# Designing a nanobody against an immunity protein 63 domain

A binder at this site has to cover hydrophobic side chains without leaving the charged groups beside them short of water or partners. The target, an immunity protein 63 domain-containing protein from Streptomycetaceae, presents strands on which valine, isoleucine and leucine mix with glutamate and arginine. The binder is a 112-residue nanobody (VHH).

Target sequence: MALEVSPELREILREPFGGGEGNPGFSFREIEFIIADRKLLLVGVAKISYQGSDETWRIPLSFEEEDYRAALASSPRPALEWFAMVVRENVIEWWHTRRLEPNMPFPARRLA

Starting design: EVQLVESGGGLVQAGGSLRLSCVASGITDGLDYAAWYRQPPGNERDWVATILGDELLYADSVKGRFTVSRDNAKNTLYLQMNSLEPEDTATYYCWDMNDAIWGQGTLVTVSS

Backbone model:
Amino acid sequence: MALEVSPELREILREPFGGGEGNPGFSFREIEFIIADRKLLLVGVAKISYQGSDETWRIPLSFEEEDYRAALASSPRPALEWFAMVVRENVIEWWHTRRLEPNMPFPARRLA
Amino acid sequence: EVQLVESGGGLVQAGGSLRLSCVASGITDGLDYAAWYRQPPGNERDWVATILGDELLYADSVKGRFTVSRDNAKNTLYLQMNSLEPEDTATYYCWDMNDAIWGQGTLVTVSS
Repeated sequence: MALEVSPELREILREPFGGGEGNPGFSFREIEFIIADRKLLLVGVAKISYQGSDETWRIPLSFEEEDYRAALASSPRPALEWFAMVVRENVIEWWHTRRLEPNMPFPARRLA
Repeated sequence: EVQLVESGGGLVQAGGSLRLSCVASGITDGLDYAAWYRQPPGNERDWVATILGDELLYADSVKGRFTVSRDNAKNTLYLQMNSLEPEDTATYYCWDMNDAIWGQGTLVTVSS
């Protein structure tokens, strides 16, 4: 049957992140996963709060099998936490550069 | 605002075919990044097929039987479903990745 991303990962990723000095706060409102052709496509809708302003962005990330294996339903909690950290780091890095990152199959899009 | 309306669902016998349509209205950048999902009765929503620009992706369970396509002039995403099986019974949803918007769904029932 189809490969499944761990439901626990969805819960981990919904936790707010960032928010230190000089960084925005991030929270995913929606997260969808698609596994096909040995790739994981993650499409998240994130609220980004920075210096009193809020933005909503749709952010796509793509991961190869060597990385997304950690996100599968059979993975133990530490692997899921590692993968969540990778996702968060990619989002934060994108925000600081506002450029198409290597793991982004198409550009992030501001929704609000 | 962007709105998505699915149509084309109905009752069909196993082995039959249906074509689903998803029409986007409102201000949109098109359906260059869009997907079909389905939710079987009493189950979670499952990914079916995706357009990522020129790339077409399919869940293993539908490869060779379903074809996703779009008509940019009509802002319409299509799902051609052939060789339908009772396991394909579900409410089918269109998802516009660009605007992170879901349609309301169209019911497909495949009888044996």

Every structure and outcome here comes from a computer prediction, with nothing measured in the lab. Residues are numbered sequentially along each chain, without an antibody scheme. Each round applies its swaps to the parent sequence, the best design so far, and is compared with it.

## CDR1 and CDR2 against the target's loops

Round 1. Carrying Y33F/L57S, the binder is predicted to attach far less firmly. In the parent sequence, Y33 of CDR1 rests against the target's loop residue F106, and L57 of CDR2 covers target A36 and D37. The swaps remove a hydroxyl from one position and most of the hydrocarbon from the other. The variant has no reliable pose, so its contacts are unknown, and it is dropped.

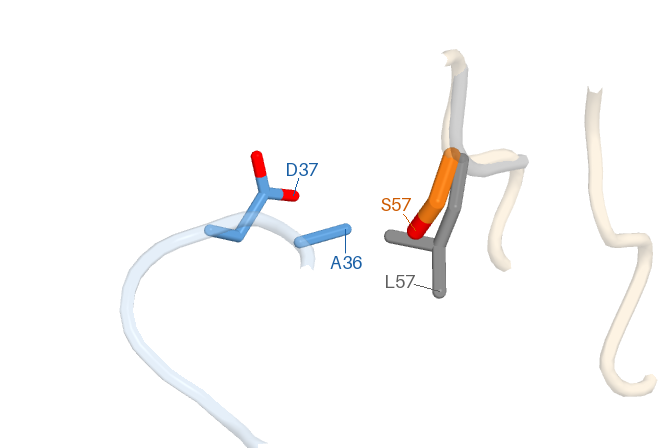
L57S is overlaid on the parent pose near target A36 and D37, with the old side chain gray, the new one orange and target residues blue. Here and below, any dashes link polar atoms that lie close in one sampled model; the text follows the consensus of the predictions, so the two can differ.

Round 2. Introducing Y33L/L57N greatly decreases predicted affinity. Leucine offers target F106 no aromatic ring, and asparagine puts a polar amide beside the methyl group of target A36. Either could loosen the packing, but the complex is too uncertain to show which, and neither is kept.

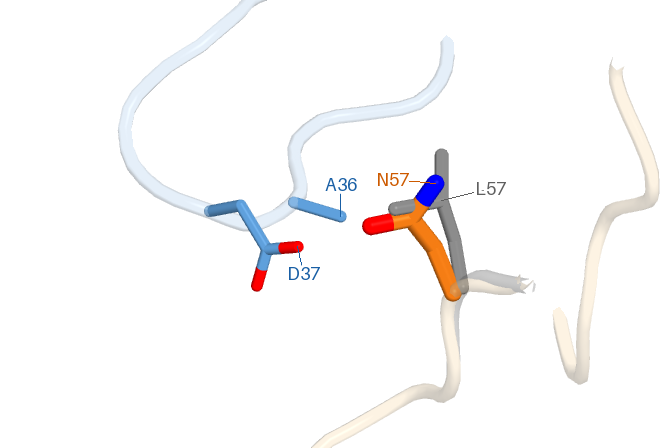
L57N is laid onto the parent pose beside target A36 and D37.

Round 3. Modeling suggests that, upon Y33M/L52F, the binder loses much of its affinity. L52 of CDR2 lies against target L41, where a rigid phenyl ring may fit poorly, while flexible methionine replaces the ring facing target F106. No dependable pose emerges, and the starting design remains the parent sequence.

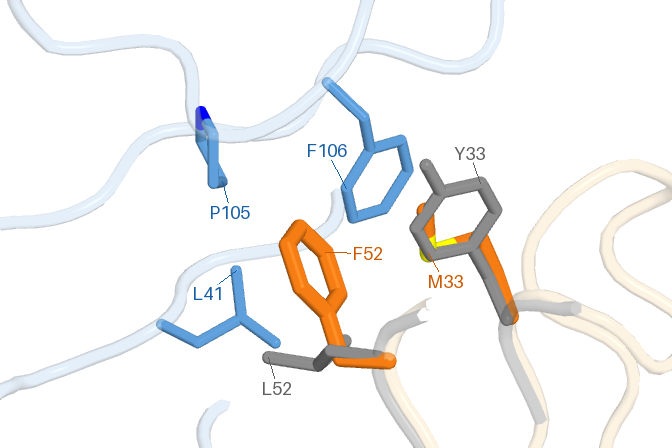
L52F and Y33M are overlaid on the parent pose with target L41, P105 and F106.

## CDR3 on the strands, CDR2 by target D37

Round 4. Owing to E55H/A100Y, the modeled complex strengthens greatly. E55 of CDR2 holds a negative charge close to target D37, whereas histidine there makes no consistent contact and may simply relieve the repulsion. In CDR3, A100 only grazes target E30, V45, R58 and L111, but tyrosine settles against target E30, V43 and V45. A broad ring plausibly suits these valines, and its hydroxyl tolerates polar surroundings.

The binder's framework residue Y37 also gains packing and a hydrogen bond with target E32. The share of each swap is unknown, and both enter the parent sequence.

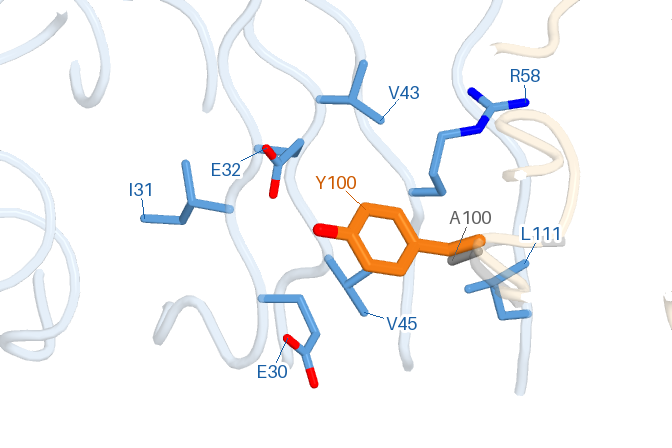
A100Y is shown among target E30, I31, E32, V43, V45, R58 and L111.

Round 5. L57Q/N98F weakens predicted binding. Glutamine still covers target A36 and D37, and both it and binder H55 gain hydrogen bonds to that aspartate. In CDR3, N98 has a hydrogen bond to target R58 and a backbone one to target R109. Phenylalanine instead leans on R109 and bonds to R58 through the backbone. The new bonds apparently fail to repay the loss of leucine's hydrophobicity or asparagine's polar contacts, and the pair is dropped.

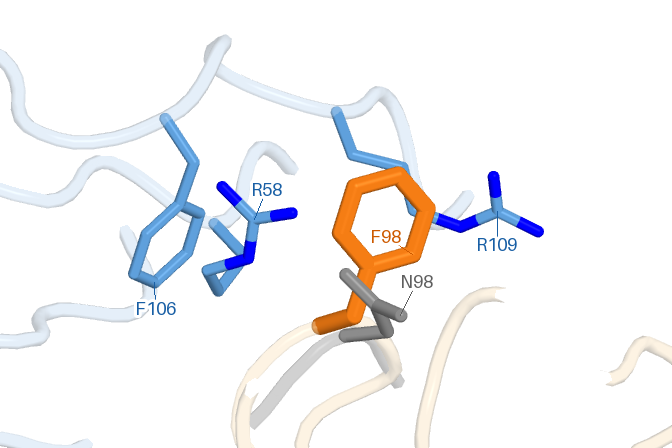
N98F is shown with target R58, F106 and R109.

Round 6. Carrying M97F/Y100S, the binder is expected to hold far less firmly. M97 of CDR3 nestles against target L41 and F106, with a backbone hydrogen bond to target R58. Phenylalanine may be too stiff for that space, and serine is too short to replace Y100 over the target's valines. The variant cannot be placed reliably and is discarded.

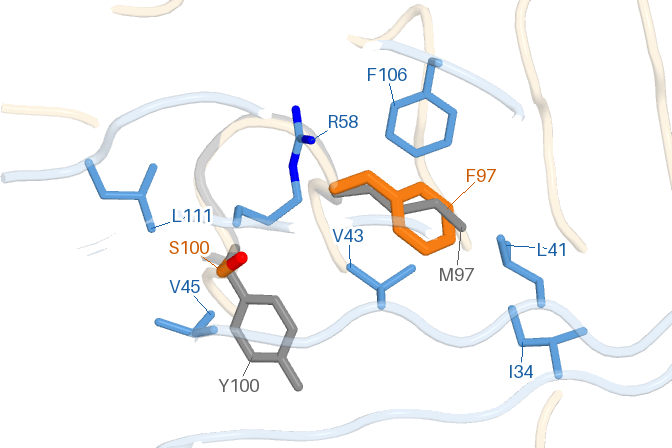
M97F and Y100S are overlaid on the parent pose near target L41, V43, V45, R58 and F106.

Round 7. Introducing N98Y/Y100S sharply lowers computed affinity. The binder gives up both the amide next to target R58 and the ring over target E30, V43 and V45. A tyrosine two positions earlier does not appear to compensate, though no trustworthy pose shows where it goes. The parent sequence stands.

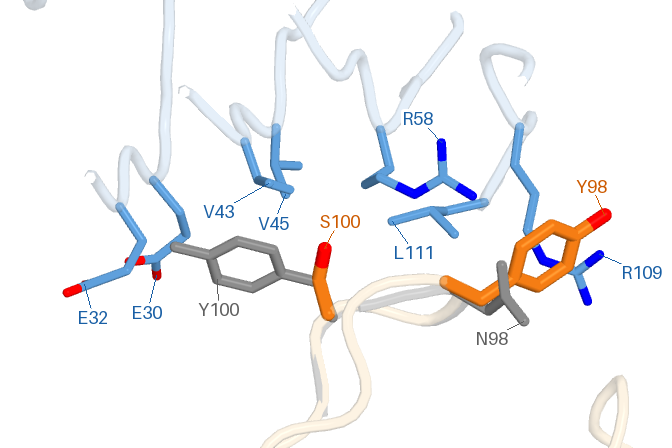
Y100S and N98Y are laid onto the parent pose by target E30, V43, V45, R58 and R109.

## The tyrosines and the CDR3 salt bridge

Round 8. Modeling suggests a large loss of affinity upon Y33F/Y100L. Both new side chains are hydrophobic, but both lack a hydroxyl, and leucine has no flat face to lay on the target's strands. Hydrophobicity alone therefore seems insufficient at one position or both. The new contacts are unresolved, and the swaps are set aside.

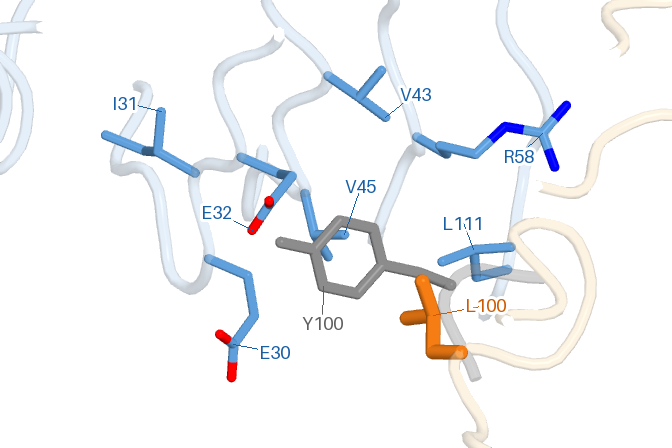
Y100L is shown near target E30, E32, V43, V45 and R58.

Round 9. Owing to Y33T/D99L, the predicted complex weakens severely. D99 of CDR3 forms a salt bridge with target R109, which uncharged leucine cannot do, and threonine has much less reach toward target F106 than tyrosine. Either loss could account for the uncertain pose, and the parent sequence is unchanged.

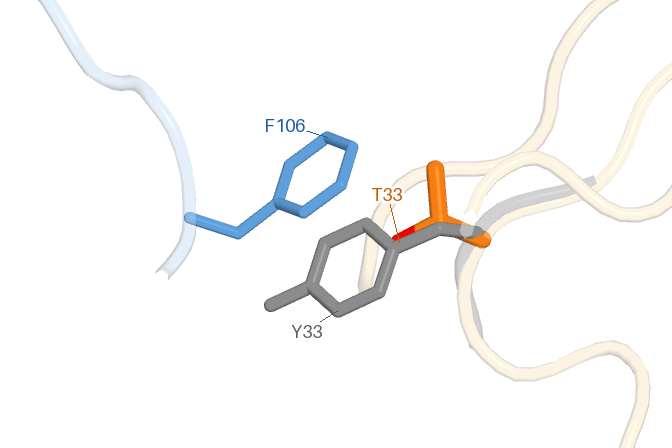
Y33T is overlaid on the parent pose next to target F106.

## The CDR2 leucines together with CDR3

Round 10. L57Y/Y100A greatly weakens modeled binding. Position 100 returns to alanine, giving up the ring on the strands, while a bulkier residue replaces the leucine at target A36 and D37. The starting design finds a pose with A100 and this variant has no reliable one, so the reversion may not be the whole cause. Neither swap is kept.

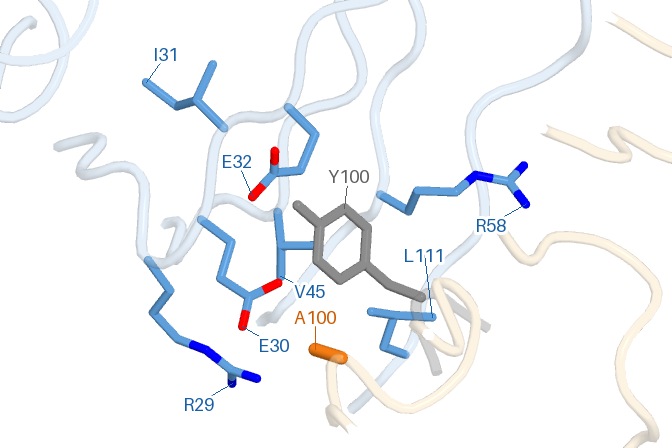
Y100A is shown with target R29, E30, I31, E32, V45, R58 and L111.

Round 11. Carrying L52V/D99S, the binder is predicted to grip far less firmly. Valine may fall short of target L41, and serine, though polar, has no charge to pair with target R109. The binder's placement becomes doubtful, and the pair is dropped.

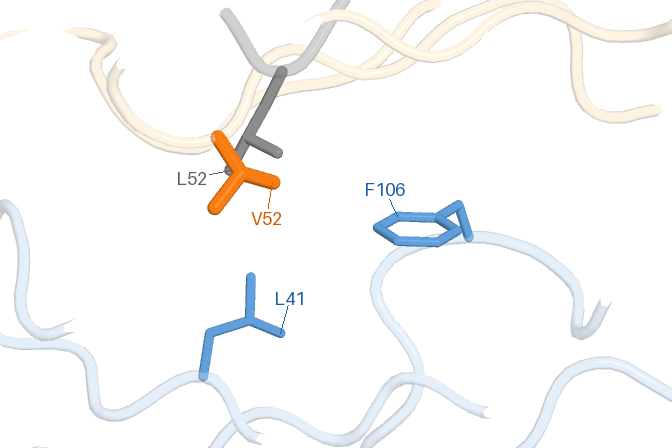
L52V is shown beside target L41 and F106.

Round 12. Introducing L52Y/M97W cuts expected affinity steeply. Binder L52 and M97 both touch target L41, so enlarging them together may overcrowd one small hydrophobic patch. Without a credible pose this remains an inference, and the parent sequence stays.

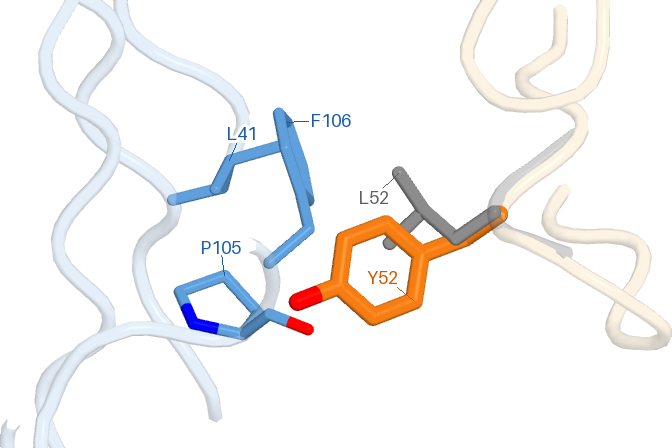
L52Y is laid onto the parent pose near target L41, P105 and F106.

Round 13. Modeling suggests that the binder loses a great deal of affinity upon L57M/N98R. Methionine keeps position 57 hydrophobic but changes its shape. Arginine brings a positive charge to where N98 bonds with target R58 and R109, making repulsion a plausible cause. The new contacts cannot be read, and the variant is discarded.

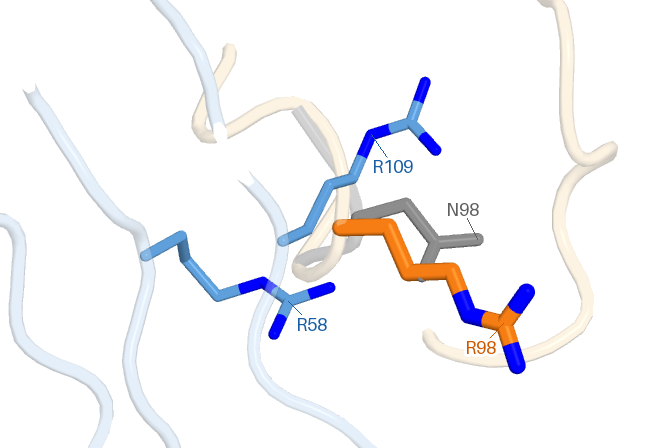
N98R is overlaid on the parent pose with target R58 and R109.

## Around target R109, I34 and the neighboring hydrophobic surface

Round 14. Owing to D29E/T50I, the computed complex strengthens. D29 of CDR1 already forms a salt bridge with target R109, and the longer glutamate keeps it while also lying against that arginine. T50 of CDR2 hardly reaches target I34, whereas isoleucine packs against it, with hydrocarbon in place of a hydroxyl. Each swap seems to extend an existing contact, though neither is tested alone. Both join the parent sequence.

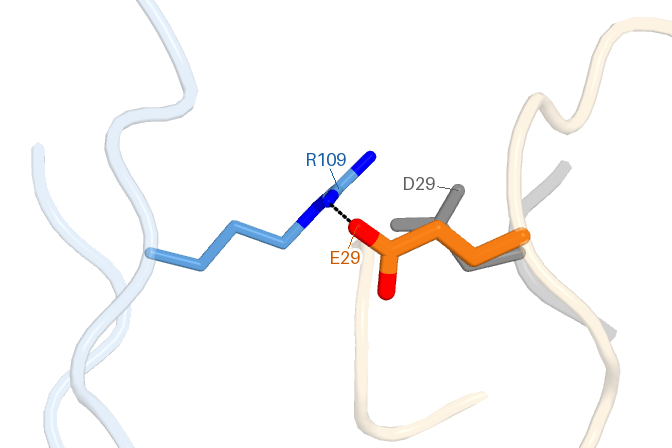
D29E is shown beside target R109.

Round 15. L52N/D99S severely weakens predicted binding. In the new parent sequence, L52 only brushes target L41 and F106, yet asparagine would put a polar group by that nonpolar patch. Serine again removes the charge that pairs position 99 with target R109. No reliable pose forms, even with binder E29 available to that arginine, and the swaps are dropped.

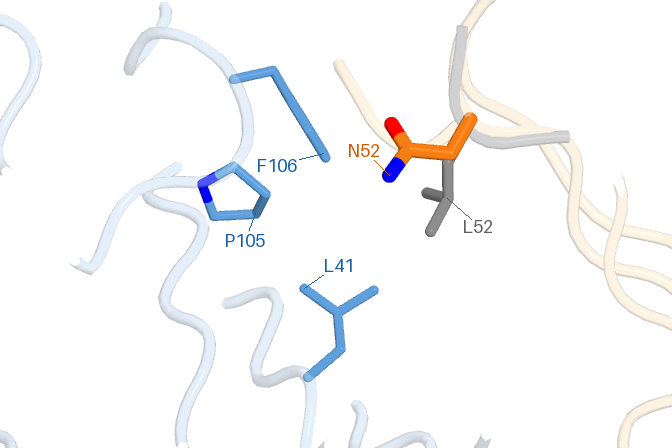
L52N is overlaid on the parent pose by target L41, P105 and F106.

Round 16. Carrying Y33F/Y100A, the binder is expected to attach far more loosely. Y100 now contacts target E30, E32, V43, V45 and R58, and hydrogen bonds to the backbone of E32. Alanine can supply little of this, and the ring facing target F106 loses its hydroxyl as well. The variant's pose is unsettled, and the parent sequence holds.

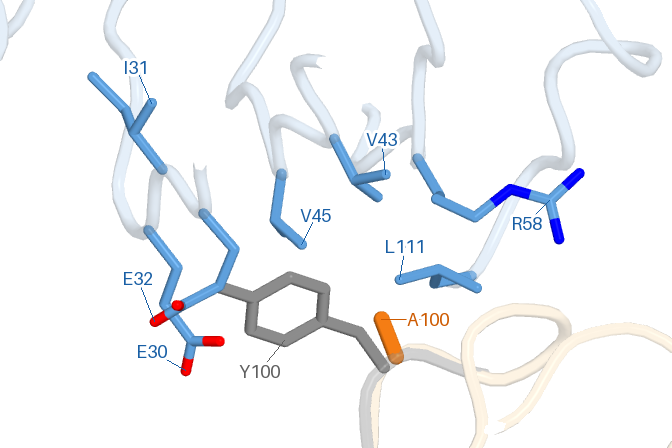
Y100A is shown among target E30, I31, E32, V43, V45, R58 and L111.

Round 17. Introducing L52V/W95F greatly reduces modeled affinity. W95 of CDR3 spans target E32 and V43, which a smaller ring may cover less fully, and valine shortens a side chain already at the limit of its reach to target L41. There is no dependable pose to confirm either explanation, and the pair is not kept.

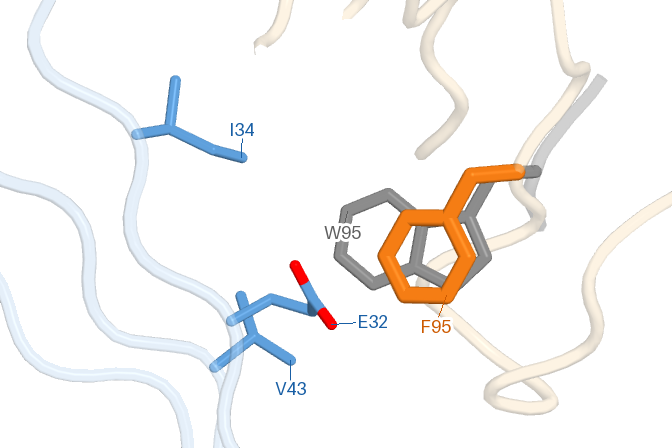
W95F is shown with target E32, I34 and V43.

## The whole interface

The best design overall is the round 14 sequence, which carries D29E/T50I/E55H/A100Y. Its interface is modeled with confidence, and it is predicted to bind far better than the start.

Final design: EVQLVESGGGLVQAGGSLRLSCVASGITEGLDYAAWYRQPPGNERDWVAIILGDHLLYADSVKGRFTVSRDNAKNTLYLQMNSLEPEDTATYYCWDMNDYIWGQGTLVTVSS

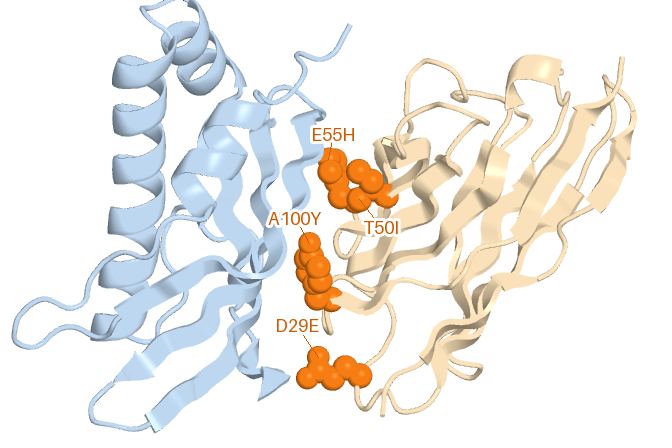
The final complex is shown with the target pale blue, the binder pale orange and the side chains that differ from the start as orange spheres.

The predictions favor large aromatic side chains over the target's strands. Binder Y100 and W95 cover the patch around target E32 and V43, with framework Y37 and W102 also meeting E32. Binder W47 and I50 give target I34 hydrophobic partners, while Y33 and M97 do the same for target F106. At the target's arginines, the favored design pairs acidic E29 and D99 with R109 and keeps the backbone hydrogen bonds of M97 and N98. Near target D37, it has leucine at binder position 57 and no negative charge at 55.

The predictions disfavor pairs of swaps that shrink Y100 or W95, neutralize D99, put a ring at 97, put a ring or positive charge at 98, or replace Y33, L52 or L57. Because every round changes two residues, these are cautions and not rules for single positions. Both predicted gains keep the established anchors and include a larger side chain where a small one had scarcely reached the target.